Scientist: What surface does this antibody Fv cover on its target, a DUF3168 domain-containing protein from Paracoccaceae?

Colleague: A mostly helical patch with adjoining loops, mixing charged, polar and nonpolar side chains. The structures and outcomes we discuss all come from computation, not from measurement.

Scientist: The target sequence is: MSVSEGLQAVLRDRLVSDTAVSSFVGERVLDEPKAPVTFPYITFGPSDVTPDDADCIAARIETQQIDVWSNADDGKAEAKRICDAVRKALHGFSAEMSDGALVESYVTLVRVMGDPEEGISHGVLTVECTVEE

The starting binder is: VH: EVQLQQSGPELVQPGASVKISCKTSGYTFTDYRMHWVKQSHGKSLEWIGGILPGLDRASYKQSFKDKATLTVDKSSSTAYMELNSLTSEDSAVYYCATDNMGYWGQGTLVTVSA VL: DILLTQSPAILSVSPGERVSFSCRASQSISFYLHWFQQRINGSPRLLIEYASTRASGIPSRFSGSGSGTDFTLTINSVESEDIADYYCQQVYSNLLTFGSGTKLEIK

Modelled complex:
Amino acid sequence: MSVSEGLQAVLRDRLVSDTAVSSFVGERVLDEPKAPVTFPYITFGPSDVTPDDADCIAARIETQQIDVWSNADDGKAEAKRICDAVRKALHGFSAEMSDGALVESYVTLVRVMGDPEEGISHGVLTVECTVEE
Amino acid sequence: EVQLQQSGPELVQPGASVKISCKTSGYTFTDYRMHWVKQSHGKSLEWIGGILPGLDRASYKQSFKDKATLTVDKSSSTAYMELNSLTSEDSAVYYCATDNMGYWGQGTLVTVSA
Amino acid sequence: DILLTQSPAILSVSPGERVSFSCRASQSISFYLHWFQQRINGSPRLLIEYASTRASGIPSRFSGSGSGTDFTLTINSVESEDIADYYCQQVYSNLLTFGSGTKLEIK
């Protein structure tokens, strides 16, 4: 398992195990959803990797996008609540990985918008992860 | 449309075990966490634990960690809770509930006779 | 553990009156609070989720408000079918807890 795959796995495990997140989405924290999907749900979006090596330590910063999808009648309110739950779960999170360690994650951006498809709200979180290899 | 049908009441002796079933229908079983809740006579509701059916992963309130075991059978869309080493303090109604606890089973009365 | 304190233990009102139920959390739980109704011999029924959102099929006479530590369930005009116990529940922490309940009686 690559370091990026390991990182996504520990982030997913954190989110599905968090009671607040799961109260919205259950186990629906998905890499690539297959239609039809029950709303609301969370998906992993693009990720970017920047090397951050120090002298004796291999490290990198990986930025992972997380997407929240809601079709609730209350406009963007449900999507905002789910984004809050995700931010709460991931703020200051650390974990062991098979090929390294997640030192810390934190959310650097939250954006909630309407999807061009009618009746869908889309939340975007940018999660900055410091990873030691 | 969504239904959670629990197994019937149990009258058991101290020290025995009981396994309560919660058969579900009307939704995709693996989409939602299943919770278990205890209600002793005249008392409030107490969360026991929950299980993620797709991952087959259970978590428990600390006081129930050695008392309860949560399992699922995905082929029959059924959740189970086993209570072991029963005492009179385990006499209660036990509920299964799913989603944000929007759907509840009818409850299963467990009576531990002296 | 997050303690939820419900008060009063018993509310006694006449049909058609407005009634409010109080739930106070021992720490801020933001909006992560649900309200349940339990009629005698019945299972709990979700009324309000996330402090203020009515669950599917719940009559409009039920409403919820509050955030942080202080939460209120309101029945605008009480009906005889509303005789029940009412519980709040927090889902902020991974250790879910319920309040002790408030019994509603109709005079």

Numbering runs sequentially along each chain, without an antibody scheme. Binder residues are labelled heavy-chain or light-chain, and all others belong to the target.

Light-chain Tyr92 rests against Lys88 and hydrogen-bonds to it through its backbone. If you tried p.Tyr92Leu, what would you anticipate for binding?

Colleague: A large predicted decline from the starting design, which remains the running best. The mutant has no reliable pose, so its contacts are unknown. Leucine may be too short to lie along the lysine as the ring does.

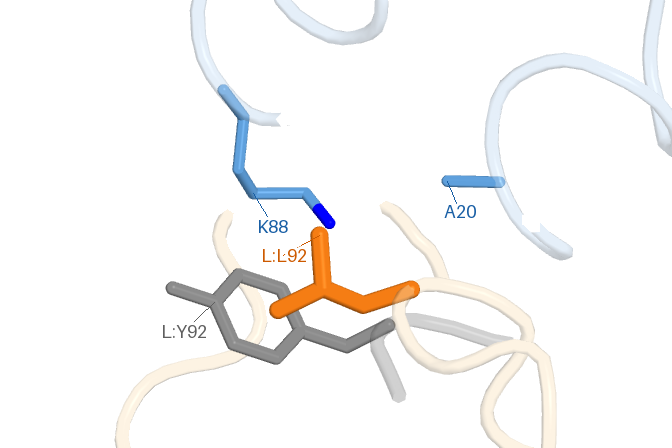
Light-chain p.Tyr92Leu is overlaid on the earlier pose near Ala20 and Lys88, with the old side chain gray, the new one orange and target residues blue. The close-ups each come from a single predicted structure, whose polar contacts are dashed; the description keeps to bonds found in a majority of the models.

Scientist: Light-chain Asn94 touches Thr19 and hydrogen-bonds to its side chain and backbone. What is expected of p.Asn94Glu?

Colleague: Binding is likely impaired, so asparagine stays. Glutamate gives up Thr19 for a salt bridge with Arg14, but sits near the negative Asp18. Heavy-chain Asp99 also gains contact with Ser23. Repulsion and lost hydrogen bonds probably outweigh these gains.

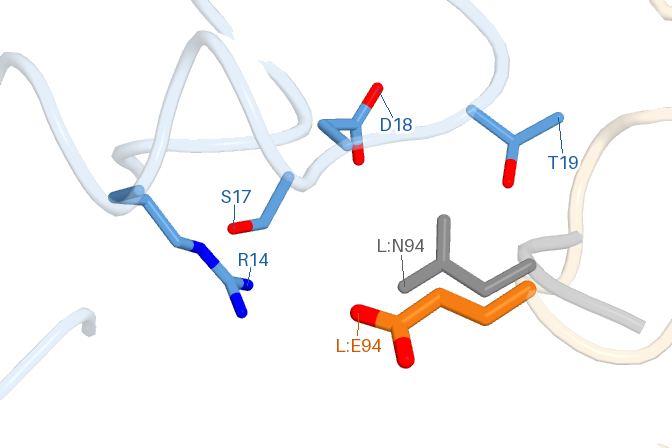
Light-chain p.Asn94Glu is shown with Arg14, Ser17, Asp18 and Thr19.

Scientist: Light-chain Val91 only grazes Thr19 and Ala20. Keep or toss p.Val91Tyr?

Colleague: Keep; predicted binding improves, making this the running best. Tyrosine settles against Ala20 and Ser23, and heavy-chain Asp99 gains a hydrogen bond to Ser22. Light-chain Phe31 loses Arg81 and Asp84, and light-chain Tyr50 loses a hydrogen bond to Ser23. The larger side chain may fill space that valine leaves empty.

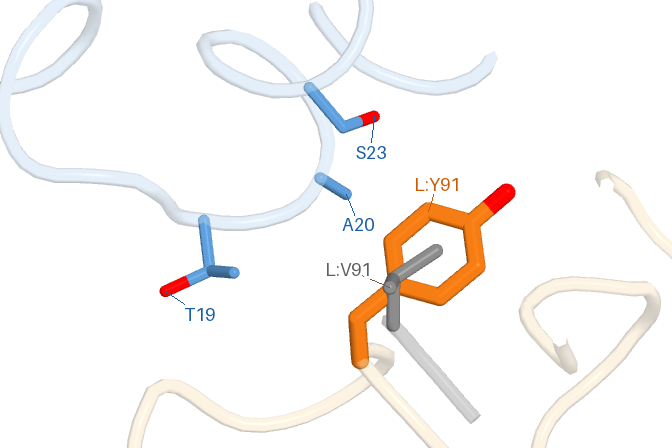
Light-chain p.Val91Tyr appears beside Thr19, Ala20 and Ser23.

Scientist: Light-chain Tyr50 lies against Phe24 and Arg81, and light-chain Leu96 against Thr19. What would you anticipate from p.Tyr50Gln with p.Leu96Met?

Colleague: A predicted decline, so neither is kept. Glutamine still touches Phe24 and hydrogen-bonds to Arg81, while methionine retains Thr19. Light-chain Phe31 regains Arg81, but heavy-chain Asp99 loses Ser22. A ring may suit Phe24 and Arg81 better, though either mutation could be responsible.

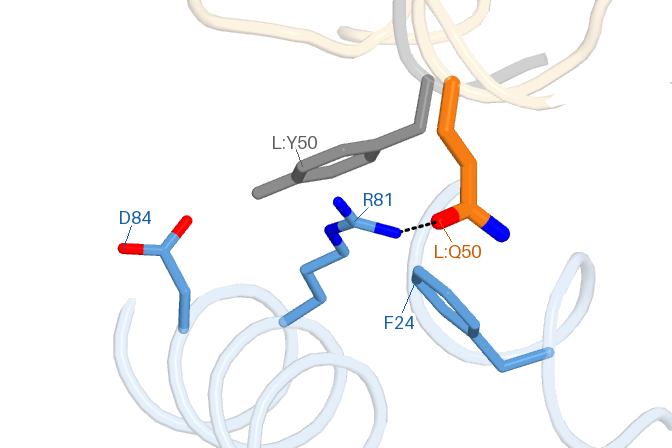
Light-chain p.Tyr50Gln is shown with Phe24, Arg81 and Asp84.

Scientist: Heavy-chain Gly54 makes a backbone hydrogen bond to Glu27. How should p.Gly54Leu compare with the running best?

Colleague: Likely weaker in binding, so glycine stays. That bond survives, but heavy-chain Tyr32 loses Arg28 and heavy-chain Asp99 loses its hydrogen bond to Ser22. Leucine adds no contact and may strain a turn that suits glycine.

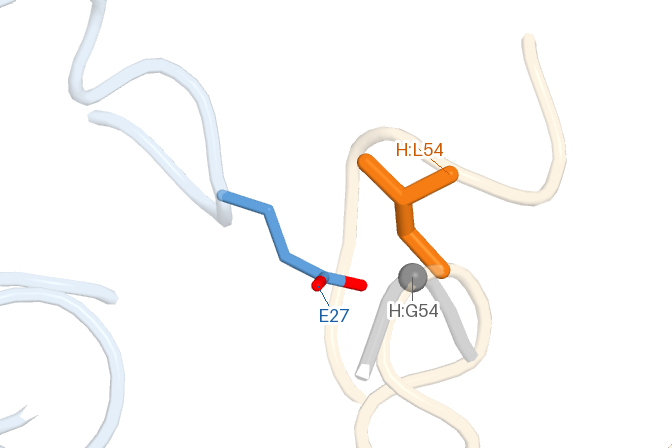
Heavy-chain p.Gly54Leu is drawn beside Glu27.

Scientist: Heavy-chain Pro53 brushes Glu27. Light-chain Tyr32 contacts Ala20, Ala85 and Lys88, and hydrogen-bonds to the Ala85 backbone. Keep or toss heavy-chain p.Pro53Phe with light-chain p.Tyr32Asp?

Colleague: Toss; predicted binding worsens sharply, and no dependable pose emerges. Aspartate might poorly replace a ring covering two alanines, or phenylalanine might crowd its loop. The pair cannot separate these possibilities.

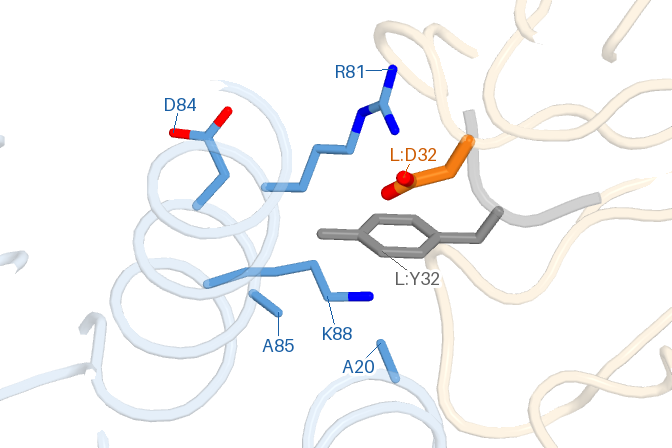
Light-chain p.Tyr32Asp is shown with Ala20, Arg81, Asp84, Ala85 and Lys88.

Scientist: Heavy-chain Asp99 touches Ser22 and hydrogen-bonds to it. What would you anticipate from p.Asp99Leu?

Colleague: A decline in modelled binding, so aspartate stays. Leucine finds no lasting contact, heavy-chain Tyr32 no longer lies against Arg28, and light-chain Tyr32 loses Ala85. The carboxylate probably gives the serine a partner that a hydrocarbon cannot.

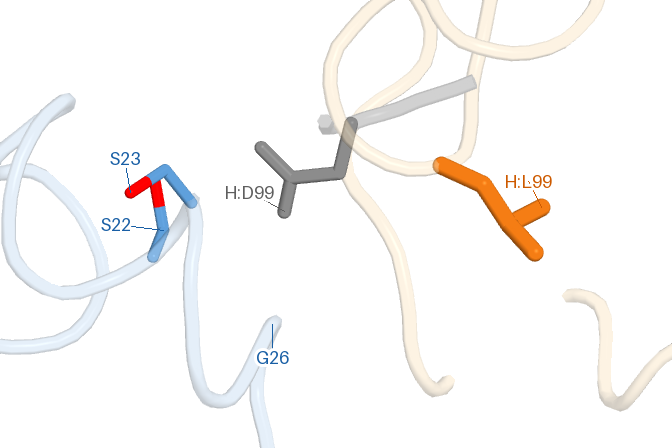
Heavy-chain p.Asp99Leu appears with Ser22, Ser23 and Gly26.

Scientist: Heavy-chain Thr30 hardly reaches Glu27. What is the expected outcome of p.Thr30Ser?

Colleague: Binding is likely improved, and this becomes the running best. Serine is just as peripheral, but heavy-chain Tyr32 now meets Gly26. Dropping a methyl group may let the loop settle, though the serine's own contacts don't explain the gain.

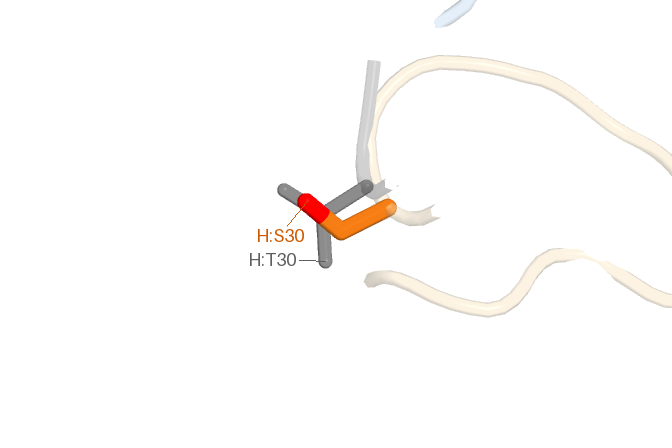
Heavy-chain p.Thr30Ser is shown, with no target residue near enough to draw.

Scientist: Heavy-chain Pro53 skims Glu27, and light-chain Tyr91 rests on Ala20 and Ser23. Keep or toss heavy-chain p.Pro53Ala with light-chain p.Tyr91Leu?

Colleague: Keep; predicted binding improves, and both join the running best. Alanine makes a backbone hydrogen bond to Glu27, plausibly using the amide hydrogen that proline lacks. Leucine only grazes Ala20 and Ser23, but light-chain Phe31 regains Arg81 and Asp84, and light-chain Tyr32 hydrogen-bonds to Asp84. Heavy-chain Asp31 loses a salt bridge with Arg28, and heavy-chain Asn100 loses Ser23. Neither mutation can take the credit alone.

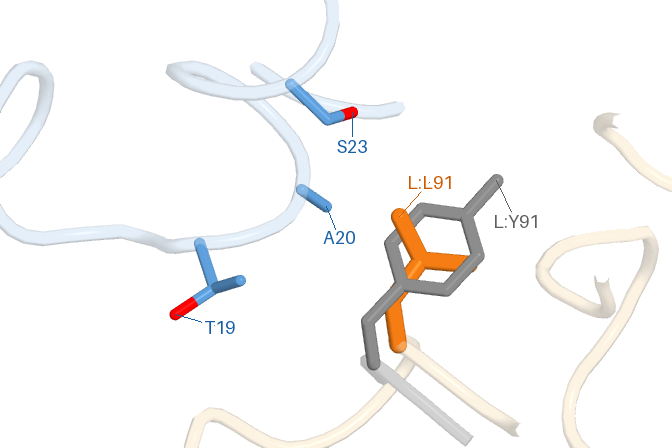
Light-chain p.Tyr91Leu is shown with Thr19, Ala20 and Ser23.

Scientist: Heavy-chain Arg33 hydrogen-bonds to Ser22 and the backbones of Val16 and Ser17. What would you anticipate from p.Arg33Leu?

Colleague: A steep predicted decline, so arginine stays. Leucine holds no stable contact and the binder shifts, losing hydrogen bonds from heavy-chain Leu55 to Glu27 and heavy-chain Arg57 to Ser17. Arginine's reach and multiple donors probably anchor the pose.

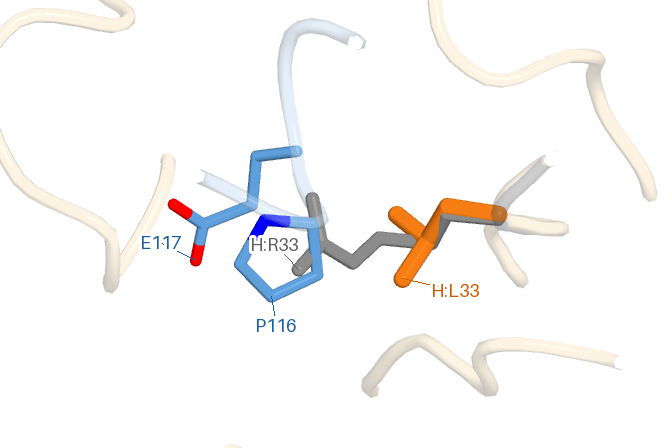
Heavy-chain p.Arg33Leu is shown near Pro116 and Glu117, with the old binder overlaid on the new pose.

Scientist: Light-chain Phe31 lies against Arg81 and Asp84, and light-chain Leu96 against Thr19. How should p.Phe31Met with p.Leu96Asp compare?

Colleague: Binding is likely much impaired, so both are dropped. Methionine retains only Arg81, and aspartate scarcely reaches Thr19. Despite small gains elsewhere, heavy-chain Arg33 loses Ser22 and light-chain Tyr50 no longer rests on Arg81. A charge replacing a nonpolar contact could be costly, but so could losing the ring.

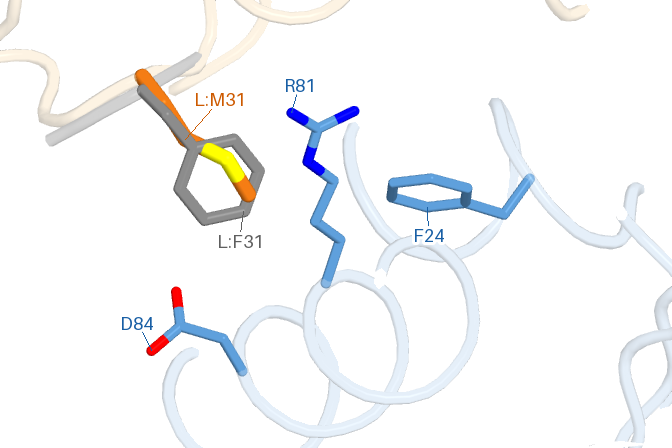
Light-chain p.Phe31Met appears with Phe24, Arg81 and Asp84.

Scientist: Light-chain Thr53 hydrogen-bonds to Arg81. Keep or toss p.Thr53Ser?

Colleague: Either; predicted binding is about the same, and the running best retains threonine. Serine makes the same bond, suggesting that the methyl group matters little.

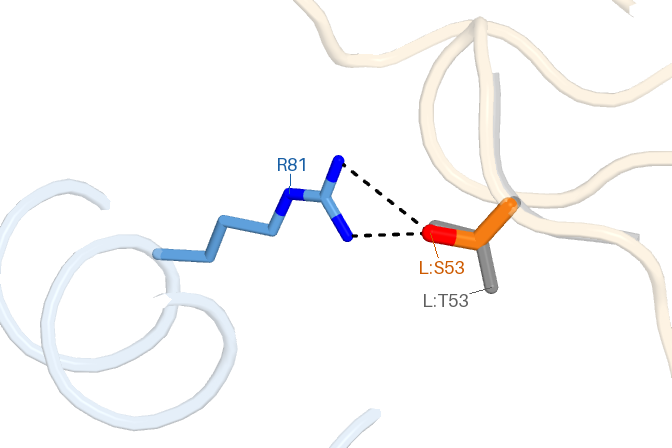
Light-chain p.Thr53Ser is drawn beside Arg81.

Scientist: Heavy-chain Arg57 forms a salt bridge with Asp13 and a hydrogen bond to Ser17, while light-chain Phe31 covers Arg81 and Asp84. What would you anticipate from heavy-chain p.Arg57Leu with light-chain p.Phe31Arg?

Colleague: A large predicted decline without a trustworthy pose, so neither is kept. Leucine cannot pair with Asp13, and the new arginine might repel Arg81. Either or both could be the cause.

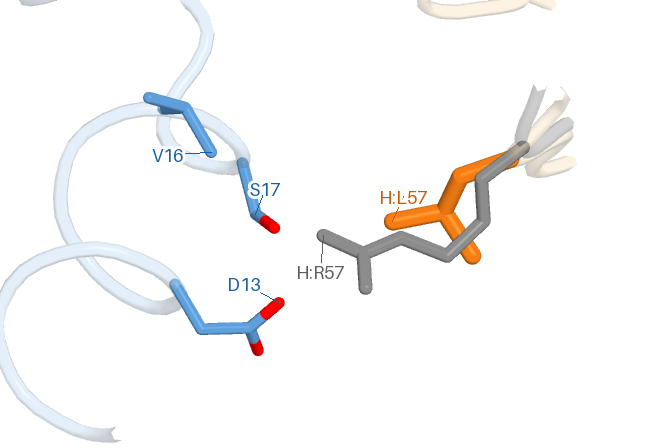
Heavy-chain p.Arg57Leu is overlaid on the earlier pose near Asp13, Val16 and Ser17.

Scientist: Heavy-chain Arg57 still holds Asp13 and Ser17, and light-chain Ser30 just brushes Asp84. What is expected of heavy-chain p.Arg57Pro with light-chain p.Ser30Val?

Colleague: Likely far weaker binding, so the running best stands. Neither new residue maintains a contact. Heavy-chain Asp31 regains its salt bridge with Arg28, but heavy-chain Tyr32 loses Gly26 and Arg28, and heavy-chain Ala53 loses Glu27. Both mutants lacking this arginine fare badly, which suggests it matters, though each carries a second mutation.

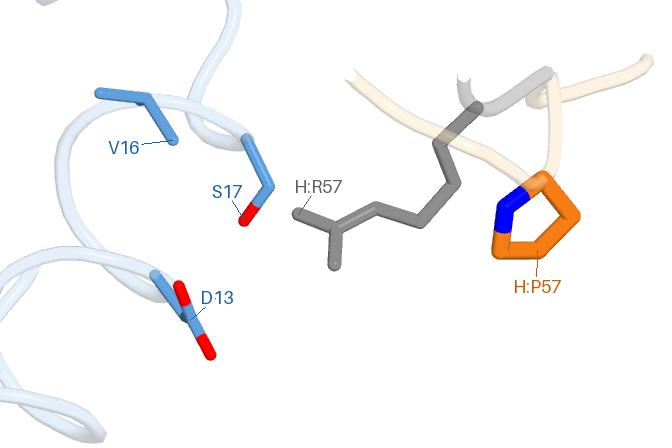
Heavy-chain p.Arg57Pro is shown with Asp13, Val16 and Ser17.

Scientist: Light-chain Leu91 grazes Ala20 and Ser23, and light-chain Tyr92 holds Lys88 by side-chain contact and a backbone hydrogen bond. Keep or toss p.Leu91Phe with p.Tyr92Arg?

Colleague: Toss; predicted binding worsens. Phenylalanine meets Ala20, and arginine preserves both Lys88 contacts. Heavy-chain Asn100 regains Ser23, while light-chain Tyr50 no longer lies against Arg81. A positive charge beside lysine may hurt, but the contacts don't settle which mutation is responsible.

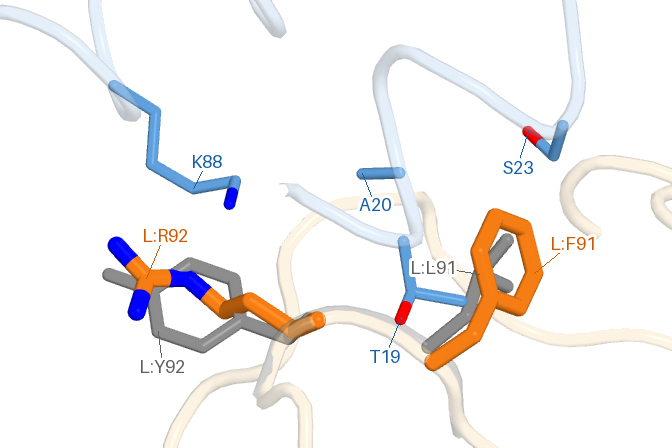
Light-chain p.Leu91Phe and p.Tyr92Arg appear with Thr19, Ala20, Ser23 and Lys88.

Scientist: Heavy-chain Asp99 hydrogen-bonds to Ser22, and light-chain Phe31 rests on Arg81 and Asp84. What would you anticipate from heavy-chain p.Asp99Asn with light-chain p.Phe31Asp?

Colleague: A large predicted decline, so neither is kept. Asparagine leaves Ser22 and faintly touches Gly92, while the new aspartate forms a salt bridge with Arg87. Light-chain Tyr32, Tyr50 and Ser52 lose contacts with Lys88, Ser23 and Arg81, respectively. The binder appears displaced, perhaps because aspartate avoids Asp84, though the asparagine could contribute too.

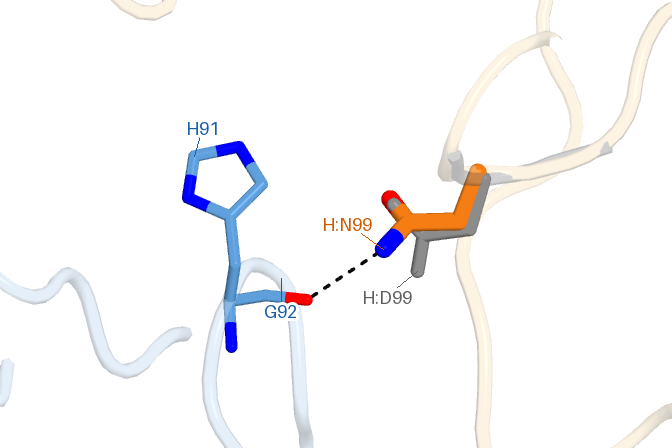
Heavy-chain p.Asp99Asn is shown near His91 and Gly92, with the old binder overlaid on the new pose.

Scientist: Which design is best overall?

Colleague: The one carrying heavy-chain p.Thr30Ser and p.Pro53Ala, plus light-chain p.Val91Leu, reached by way of tyrosine. Its predicted binding is far better than the starting design's, and its interface is modelled with confidence.

Its sequence is: VH: EVQLQQSGPELVQPGASVKISCKTSGYTFSDYRMHWVKQSHGKSLEWIGGILAGLDRASYKQSFKDKATLTVDKSSSTAYMELNSLTSEDSAVYYCATDNMGYWGQGTLVTVSA VL: DILLTQSPAILSVSPGERVSFSCRASQSISFYLHWFQQRINGSPRLLIEYASTRASGIPSRFSGSGSGTDFTLTINSVESEDIADYYCQQLYSNLLTFGSGTKLEIK

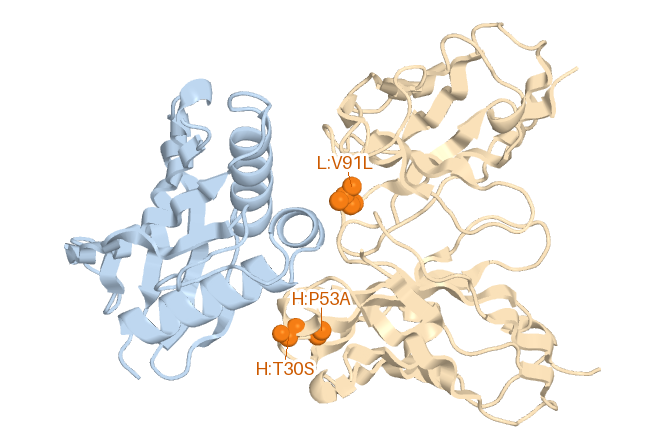
The whole final complex shows the target in pale blue, the binder in pale orange and side chains that differ from the start as orange spheres.

Scientist: So what does this target want from a binder?

Colleague: From the heavy chain, the predictions favor precise polar contacts. Heavy-chain Arg33 donates hydrogen bonds to Val16, Ser17 and Ser22, heavy-chain Asp99 also engages Ser22, and heavy-chain Arg57 pairs with Asp13. The backbone of heavy-chain residues 53 to 55 holds Glu27, with small residues favored at 53 and 54. Serine is preferred to threonine at heavy-chain 30.

From the light chain, they favor rings against the helices: light-chain Phe31 and Tyr50 around Arg81, and light-chain Tyr32 and Tyr92 at Lys88. Thr19 suits the neutral amide of light-chain Asn94 and the nonpolar light-chain Leu96. Light-chain 53 accepts either serine or threonine, and light-chain 91 seems to suit something larger than valine.

They argue against making the polar anchors nonpolar, adding bulk to the loop at Glu27, or replacing the light-chain rings, although the evidence for heavy-chain Arg57 and most of those rings comes from paired mutations. They also discourage new charges near like charges on the target, even when a salt bridge forms in return.